The target was SH3 domain-binding glutamic acid-rich-like protein 2-A from jawed vertebrates. Its site combined one face of a helix with neighboring strands and loops, mixing hydrophobic and acidic side chains.

Target sequence: MVIKVFLASSSSFVTIKKRQQEVLQFLEANRIEYEEVDITMLEEMRQWMYKNIPKDRLPGQGNPLPPQIFNDNAYCGDYESFFESKESNTVFLFLQLKARPAQKEL

Starting nanobody: EVQLVESGGGLVQPGGSLRLSCAASGFTFSRYSMSWVRQAPGKGLEWIGRISIIGITFYNPSLKSLVTISRDNSKNTLYLQMNSLRAEDTATYYCARVYGGSMGMDYWGQGTTVTVSS

Predicted structure:
């Protein structure tokens, strides 16, 4: 099981660049193995990403923006979901790694 | 076929600087993270660092102050800048293509040798 981060290697949007960097830096700091999947030049990978995000998690308008995070083929979430998982101390559950029961740190 | 060819090694005095190059061919260079690894004579492999496909670099903490990794996708070339070199930096330096995870490496160059000696 390998974490996959779908990202744009050439984006003119500073917000996208910063978000991608934050995800990669977090994975590195926590020693989580991952692969990078560039969607800028690879139409096939971009279409795979769109198809494999659950419909109820797609944006209401436009296309989903990088970064998008998968565990193998299972969708984990976007930057907002990733950020929320850090704030709620559920990031391993979010990444579907050796997950604890959604518990309970009450 | 995938090829990685390092160059730029040689003899350098302590305190000196050196830039190594790694010319890539046989694959789409811009799609892969790339790594530098070194091996001192009689020692094991030591990871130097990695550069992501978006240009973010990660370094071995013990080497962070000595090295800078960069890439030029238009030239299919990976670089390692080394500064303030010491005798203990004498080693064969390899570039490698990252595959199968952020620490996996599937293709390696044949290496270029750096000797730091007065």
């Amino acid at each position: 099981m390998v974490i996959k981060v779908f990202l744009a290697s050439s984006s003119s949007f500073v917000t996208i660049k910063k978000r991608q960097q934050e995800v990669l830096q977090f994975l590195e700091a926590n020693r989580i193995e991952y692969e990078e999947v560039d969607i800028t030049m690879l139409e096939e990978m971009r279409q795979w990403m769109y198809k494999n995000i659950p419909k109820d998690r797609l944006p209401g308008q436009g296309n989903p923006l990088p970064p998008q995070i998968f565990n193998d083929n299972a969708y984990c979430g976007d930057y907002e979901s990733f950020f929320e998982s850090k704030e709620s101390n559920t990031v391993f559950l979010f990444l579907q790694l050796k997950a604890r029961p959604a518990q309970k740190e009450l | 076929e995938v090829q990685l060819v390092e160059s730029g090694g040689g003899l350098v005095q302590p305190g000196g600087s050196l830039r190594l190059s790694c010319a890539a061919s046989g694959f789409t260079f811009s799609r892969y993270s790339m790594s530098w690894v070194r091996q001192a004579p009689g020692k094991g492999l030591e990871w130097i660092g990695r550069i992501s496909i978006i240009g973010i670099t990660f370094y071995n903490p013990s080497l962070k102050s000595l090295v800078t990794i960069s890439r030029d996708n238009s030239k299919n070339t990976l670089y390692l800048q080394m500064n303030s070199l010491r005798a203990e930096d004498t080693a064969t330096y390899y570039c490698a293509r990252v595959y199968g995870g952020s620490m996996g490496m599937d293709y390696w160059g044949q290496g270029t040798t750096v000797t730091v000696s007065s």

Every binding verdict here rests on scoring a computed structure, with nothing measured. Numbering is sequential along each chain, without an antibody scheme. Each step mutated the template, meaning the best design so far, and was compared with it.

The first step was R31L in CDR1, where the binder's arginine rested against target Leu42. Predicted affinity increased, and this became the template. Leu31 reached target Asp38 and Met41 as well as Leu42, suggesting that a compact hydrophobe suited this partly greasy patch.

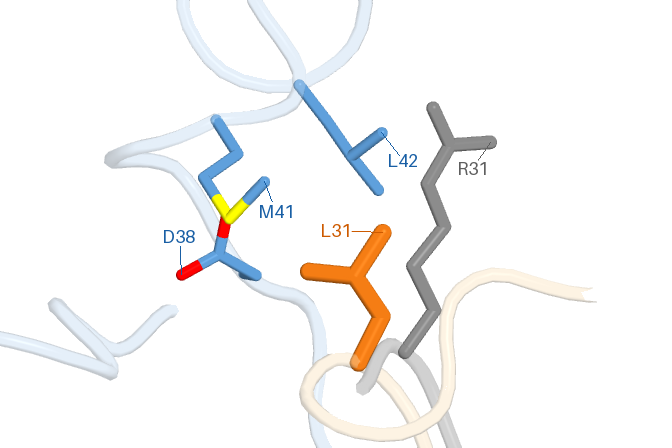
R31L beside target Asp38, Met41 and Leu42, with the old side chain gray, the new one orange and target residues blue. Each close-up shows one of several predicted models, with close polar atoms joined by dashes; the text counts only contacts that most of the models share.

Next came L31V+S33K+G100N+S102T. Besides replacing that leucine, it altered Ser33, hydrogen-bonded to target Glu36; Gly100, grazing target Glu33 and Glu35; and Ser102, paired backbone to backbone with target Tyr34. The variant underperformed badly in silico. No reliable pose emerged, so no single mutation could be blamed.

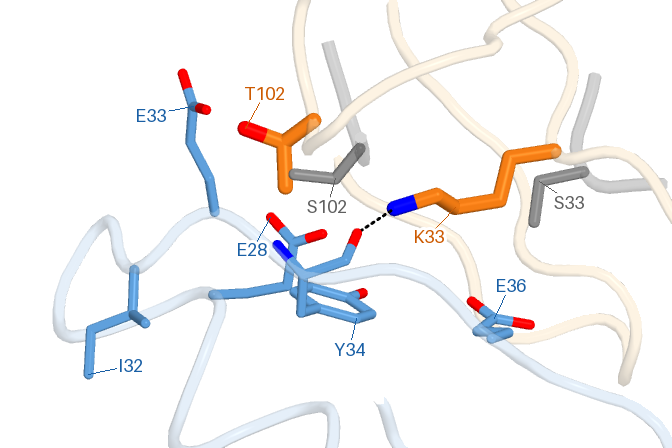
S102T and S33K near target Glu33, Tyr34 and Glu36.

S30G removed a CDR1 side chain that only brushed target Met41. The prediction was essentially unchanged, and the template stayed. Gly30 made no lasting contact, so the serine probably contributed little.

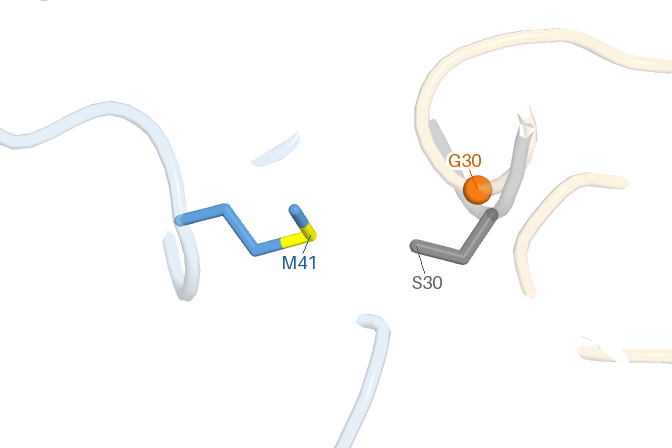
S30G beside target Met41.

T28M+R50K+F58H+G100H changed Thr28, which skimmed target Met41, the lightly engaged Gly100, and two CDR2 residues facing the helix. Arg50 formed a salt bridge with target Glu28, while Phe58 lay across target Leu24, Gln25 and Glu28. The calculation strongly disfavored the set. It could not place the binder confidently, perhaps because both helix contacts were disturbed.

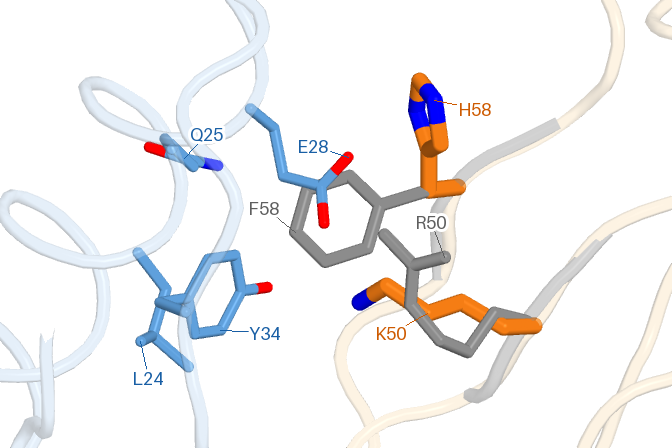
F58H and R50K laid onto the template's pose, near target Leu24, Gln25 and Glu28.

In F58Y+G101S, the same phenylalanine gained a hydroxyl, and Gly101, which skirted target Glu33, Tyr34 and Glu35, gained a side chain. Predicted affinity decreased sharply. With no dependable pose, crowding at either position was only a guess.

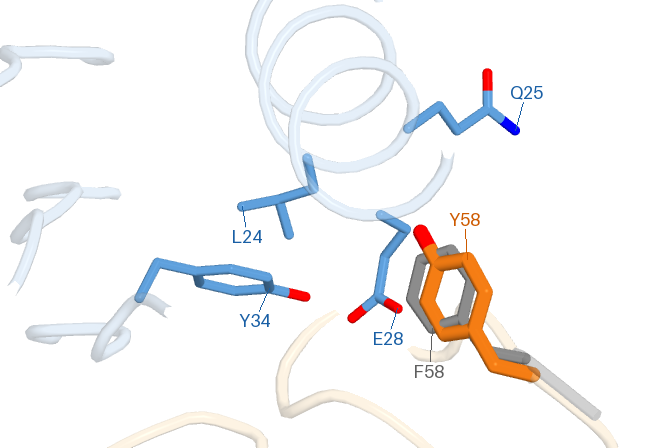
F58Y with target Leu24, Gln25, Glu28 and Tyr34.

I56V shortened a CDR2 residue leaning on target Gln21. It came out level in the prediction and was not kept. Val56 held that contact, so the extra carbon seemed dispensable. A new hydrogen bond from the binder's Met103 backbone to target Glu33 brought no evident benefit.

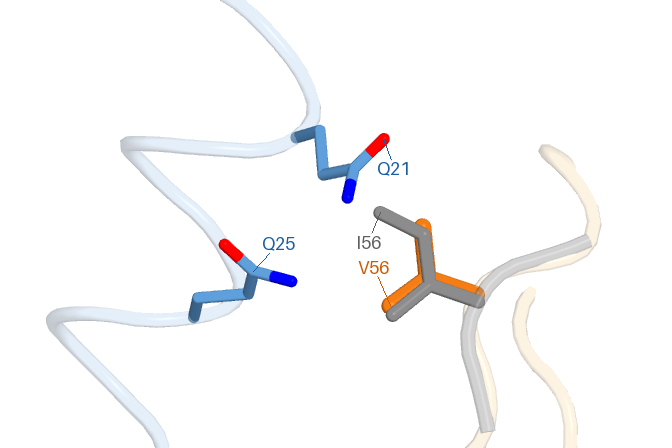
I56V near target Gln21 and Gln25.

F58N+G101H replaced the ring on the target helix and the glycine beside target Tyr34. This pair fell far behind in the prediction, without a settled pose. A small polar asparagine would plausibly cover target Leu24 poorly, although the histidine may also have mattered.

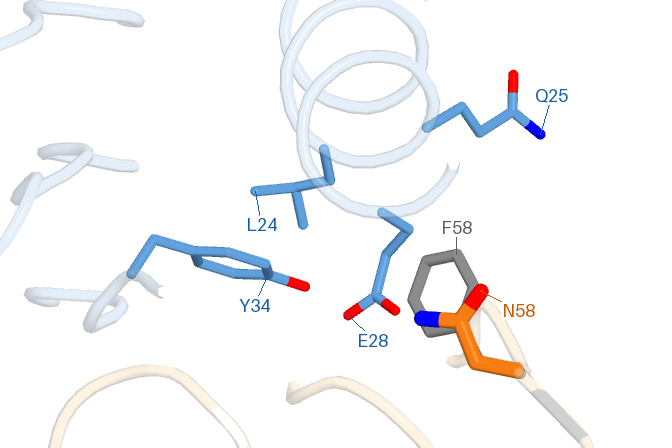
F58N laid onto the template's pose, near target Leu24, Gln25 and Glu28.

R50D reversed the charge of the residue paired with target Glu28. Predicted affinity dropped steeply, and no convincing complex formed. The likely reason was that an attractive salt bridge had given way to repulsion between carboxylates.

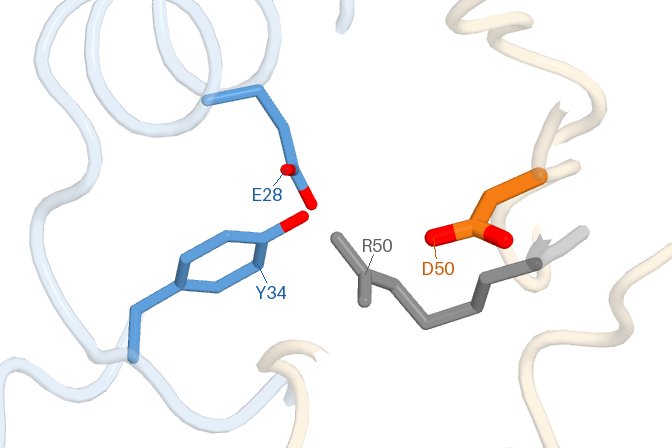
R50D near target Glu28 and Tyr34.

S102F put a large ring in CDR3, where serine nestled against target Tyr34 and bonded to its backbone. The modelled interface deteriorated severely. Phe102 lay against target Glu33 and lost both Tyr34 interactions, suggesting that the ring could not fit while the backbones stayed paired.

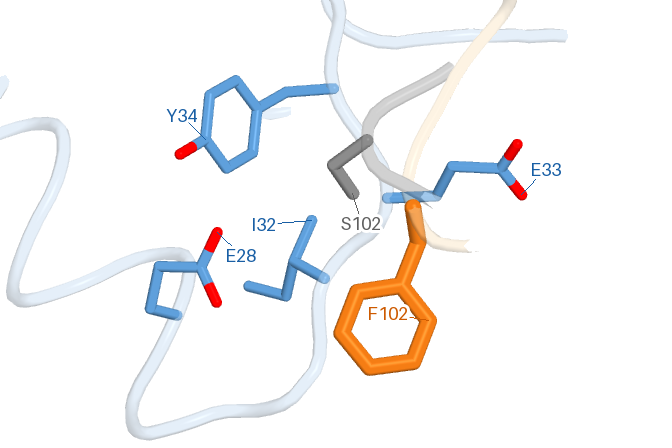
S102F among target Glu28, Ile32, Glu33 and Tyr34.

S33G+R50Y+S52T+F58Y altered the serine bonded to target Glu36, the arginine and phenylalanine on the helix, and Ser52, which lightly met target Leu24 and Glu36. It was heavily disfavored by the calculation. No trustworthy pose remained; losing the salt bridge was one plausible cause among several.

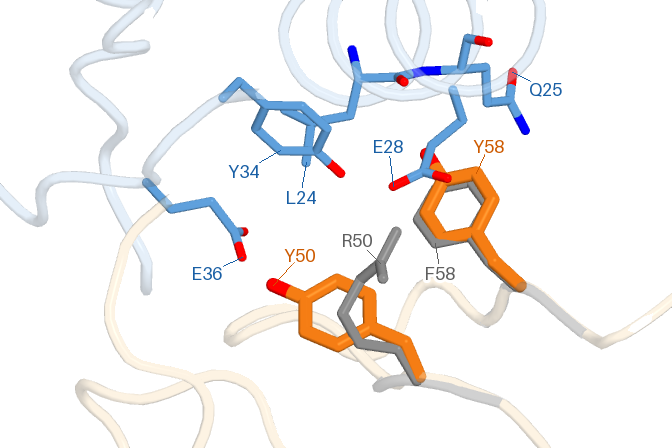
F58Y and R50Y laid onto the template's pose, near target Leu24, Gln25 and Glu28.

S30G+G55D+I56V+M103F revisited the positions by target Met41 and Gln21, and also changed Gly55, which had no stable contact, and Met103, marginally touching target Glu33. This combination outperformed the template in silico and replaced it. Phe103 settled against the target's Arg31 and Glu33, while Gly30 grazed Met41, Val56 stayed on Gln21 and Asp55 found no partner. The ring, which could lie along the carbon stems of those charged residues, was the likeliest contributor, but it was never tested alone.

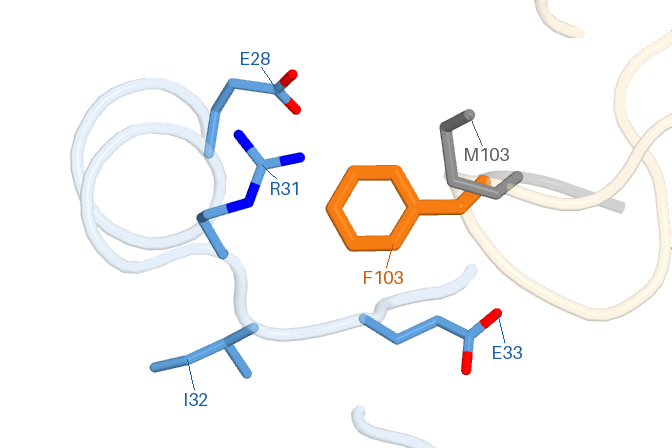
M103F near target Arg31, Ile32 and Glu33.

R50L+G100S+G101H+F103W then changed that ring, the arginine bridging to target Glu28, and both glycines near target Glu33. The modelled interface deteriorated greatly. Ser100 hydrogen-bonded to target Glu33, and His101 to target Glu28, Tyr34 and Glu36, taking over the backbone pairing from Ser102. However, Leu50 scarcely reached Glu28 and Trp103 had no steady partner. The new bonds apparently could not repay the lost salt bridge and packing.

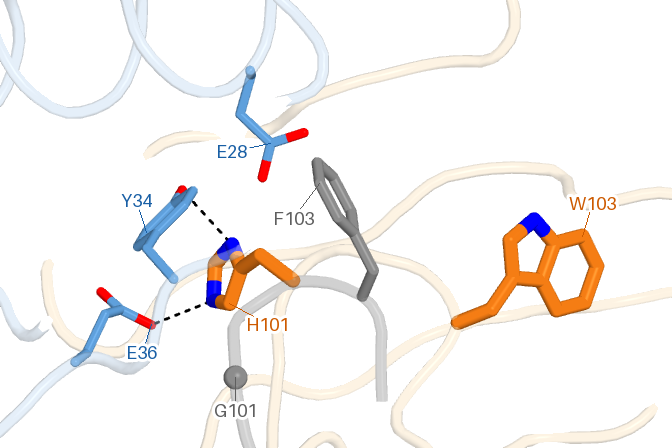
G101H and F103W with target Glu28, Tyr34 and Glu36, the old binder laid onto the new pose.

I53S+S102N replaced a CDR2 isoleucine seated on target Leu7, Glu36 and Asp38, plus the serine paired with target Tyr34. Predicted affinity decreased. Ser53 kept a backbone hydrogen bond to Glu36 and added one from its side chain, but lost the packing. Asn102 retained the Tyr34 interactions and bonded to target Glu28. The missing hydrophobic bulk probably outweighed these polar gains.

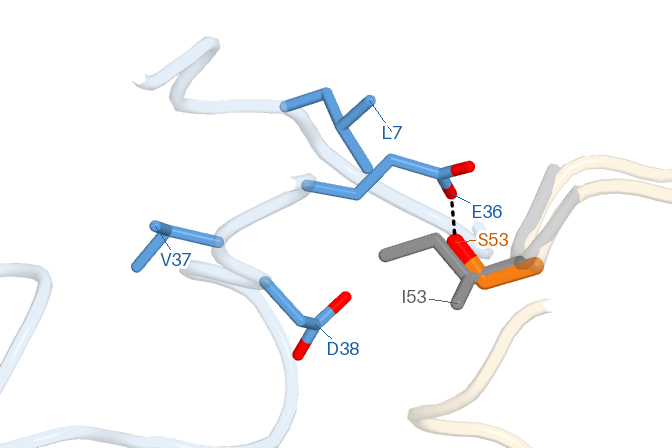
I53S beside target Leu7, Glu36, Val37 and Asp38.

I53L+V56L+F58L+S102G placed leucines at the positions touching target Leu7, Gln21 and Leu24, and removed the side chain beside target Tyr34. It came out far behind in the prediction, with no credible pose. Hydrophobicity may have been insufficient without matching shape, or glycine may have loosened CDR3.

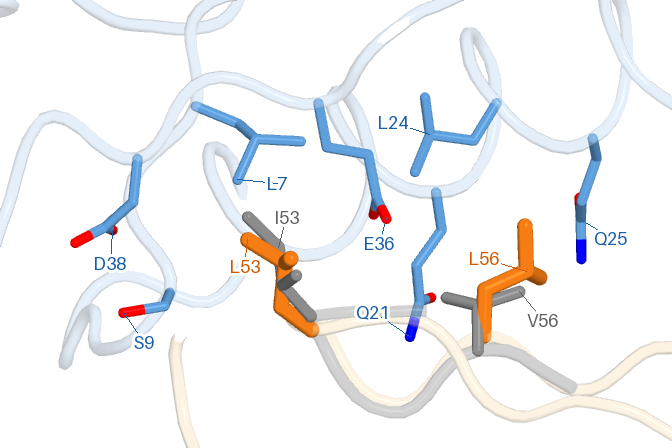
I53L and V56L near target Leu7, Gln21, Leu24 and Glu36.

F58V alone shrank the residue spanning target Leu24, Gln25 and Glu28. The variant underperformed by a wide margin in silico. Val58 held only Glu28, and although binder Ile54 picked up target Gln21 and Val56 picked up Leu24, they seemingly could not replace the broad aromatic face.

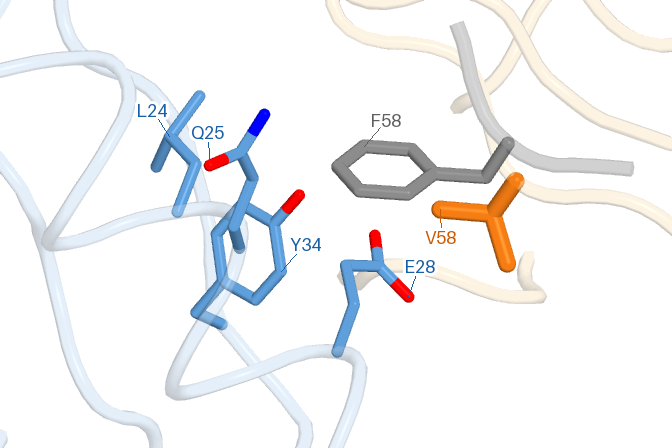
F58V with target Leu24, Gln25 and Glu28.

G101R introduced a long cation where glycine had brushed target Glu33, Tyr34 and Glu35. The calculation disfavored it. Arg101 made a salt bridge with Glu33, touched target Val2 and bonded to the backbone of target Met1, but binder Phe103 lost target Arg31. That loss, or reduced backbone freedom, may have cost more than the charge pair gained.

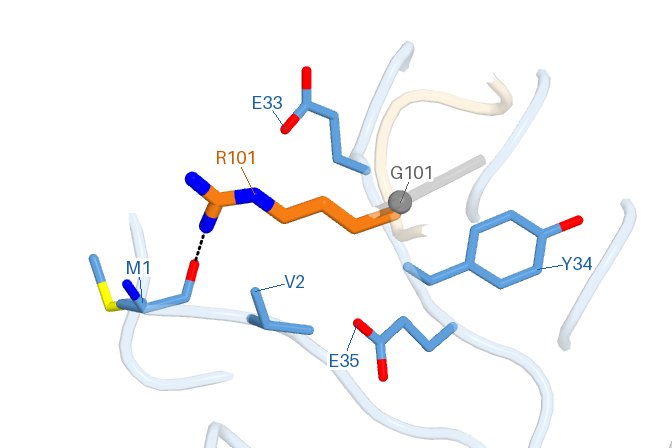
G101R near target Met1, Val2 and Glu33.

S33A+S102N changed the serines hydrogen-bonded to target Glu36 and Tyr34, respectively. The modelled interface improved, and both mutations entered the template. Ala33 hardly touched Glu36, while Asn102 preserved the Tyr34 interactions and added a hydrogen bond to target Glu28. Its amide thus linked strand and helix, a plausible source of the gain, though the alanine's share was not isolated. This also pointed to I53S as the earlier pair's liability.

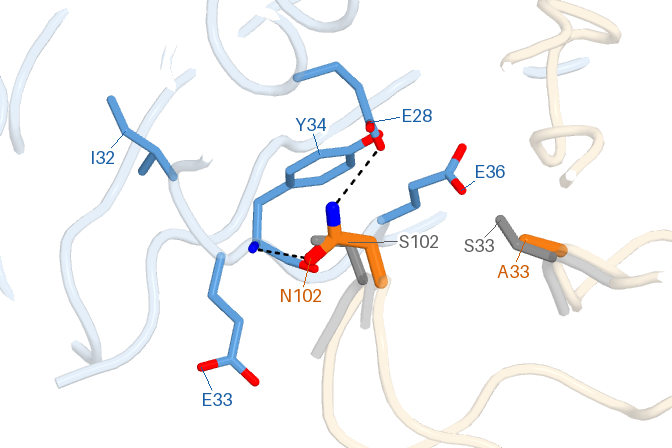
S102N and S33A among target Glu28, Tyr34 and Glu36.

S52R+N102E exchanged that bridging asparagine and the serine lying loosely by target Leu24 and Glu36. Predicted affinity decreased drastically, and the binder's placement became uncertain. Glutamate may have been repelled by target Glu28, or arginine may have been too large for its space.

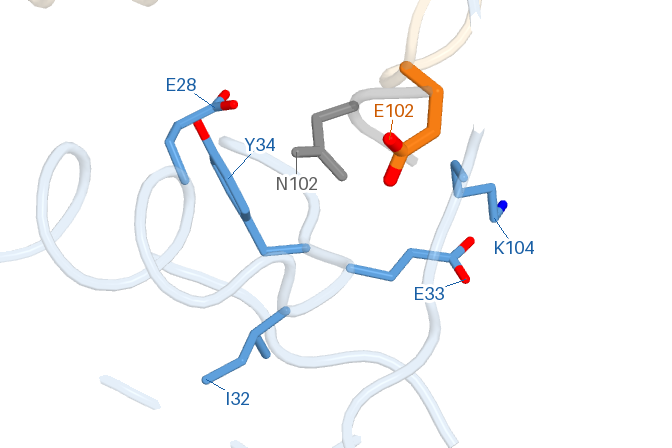
N102E near target Glu28, Glu33, Tyr34 and Lys104.

The best design overall carried S30G+R31L+S33A+G55D+I56V+S102N+M103F. It came out far ahead of the start in the prediction, with a confidently modelled interface.

Its sequence: EVQLVESGGGLVQPGGSLRLSCAASGFTFGLYAMSWVRQAPGKGLEWIGRISIIDVTFYNPSLKSLVTISRDNSKNTLYLQMNSLRAEDTATYYCARVYGGNFGMDYWGQGTTVTVSS

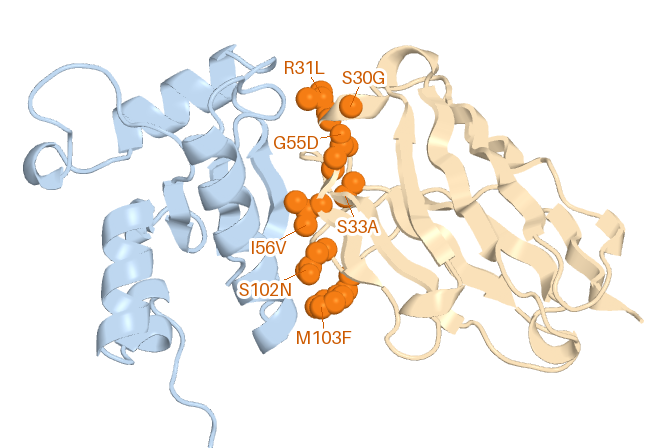
The whole final complex, with the target pale blue, the binder pale orange and side chains differing from the start as orange spheres.

The predictions favored a binder that held the target helix with Arg50 against Glu28 and Phe58 across Leu24, Gln25 and Glu28. Around these they favored aliphatic packing: Leu31 on target Met41 and Leu42, Ile53 on target Leu7 and Glu36, and valine or isoleucine at position 56 on target Gln21. Binder Ile54 covered target Leu7, Gln20 and Leu24 but was never varied. In CDR3, the preference was for a small, neutral polar residue at 102 that kept the backbone pairing with target Tyr34, with Asn102 and Phe103 each favored as part of a combination.

The changes to avoid, by the same calculations, were replacing binder Arg50 or Phe58, putting a bulky ring at 102, and probably placing an acid there or shrinking Ile53. Every variant that replaced binder Gly100 or Gly101 also fell behind, though only G101R was tested alone. Extra polar contacts did not raise predicted affinity when existing packing was lost along the way.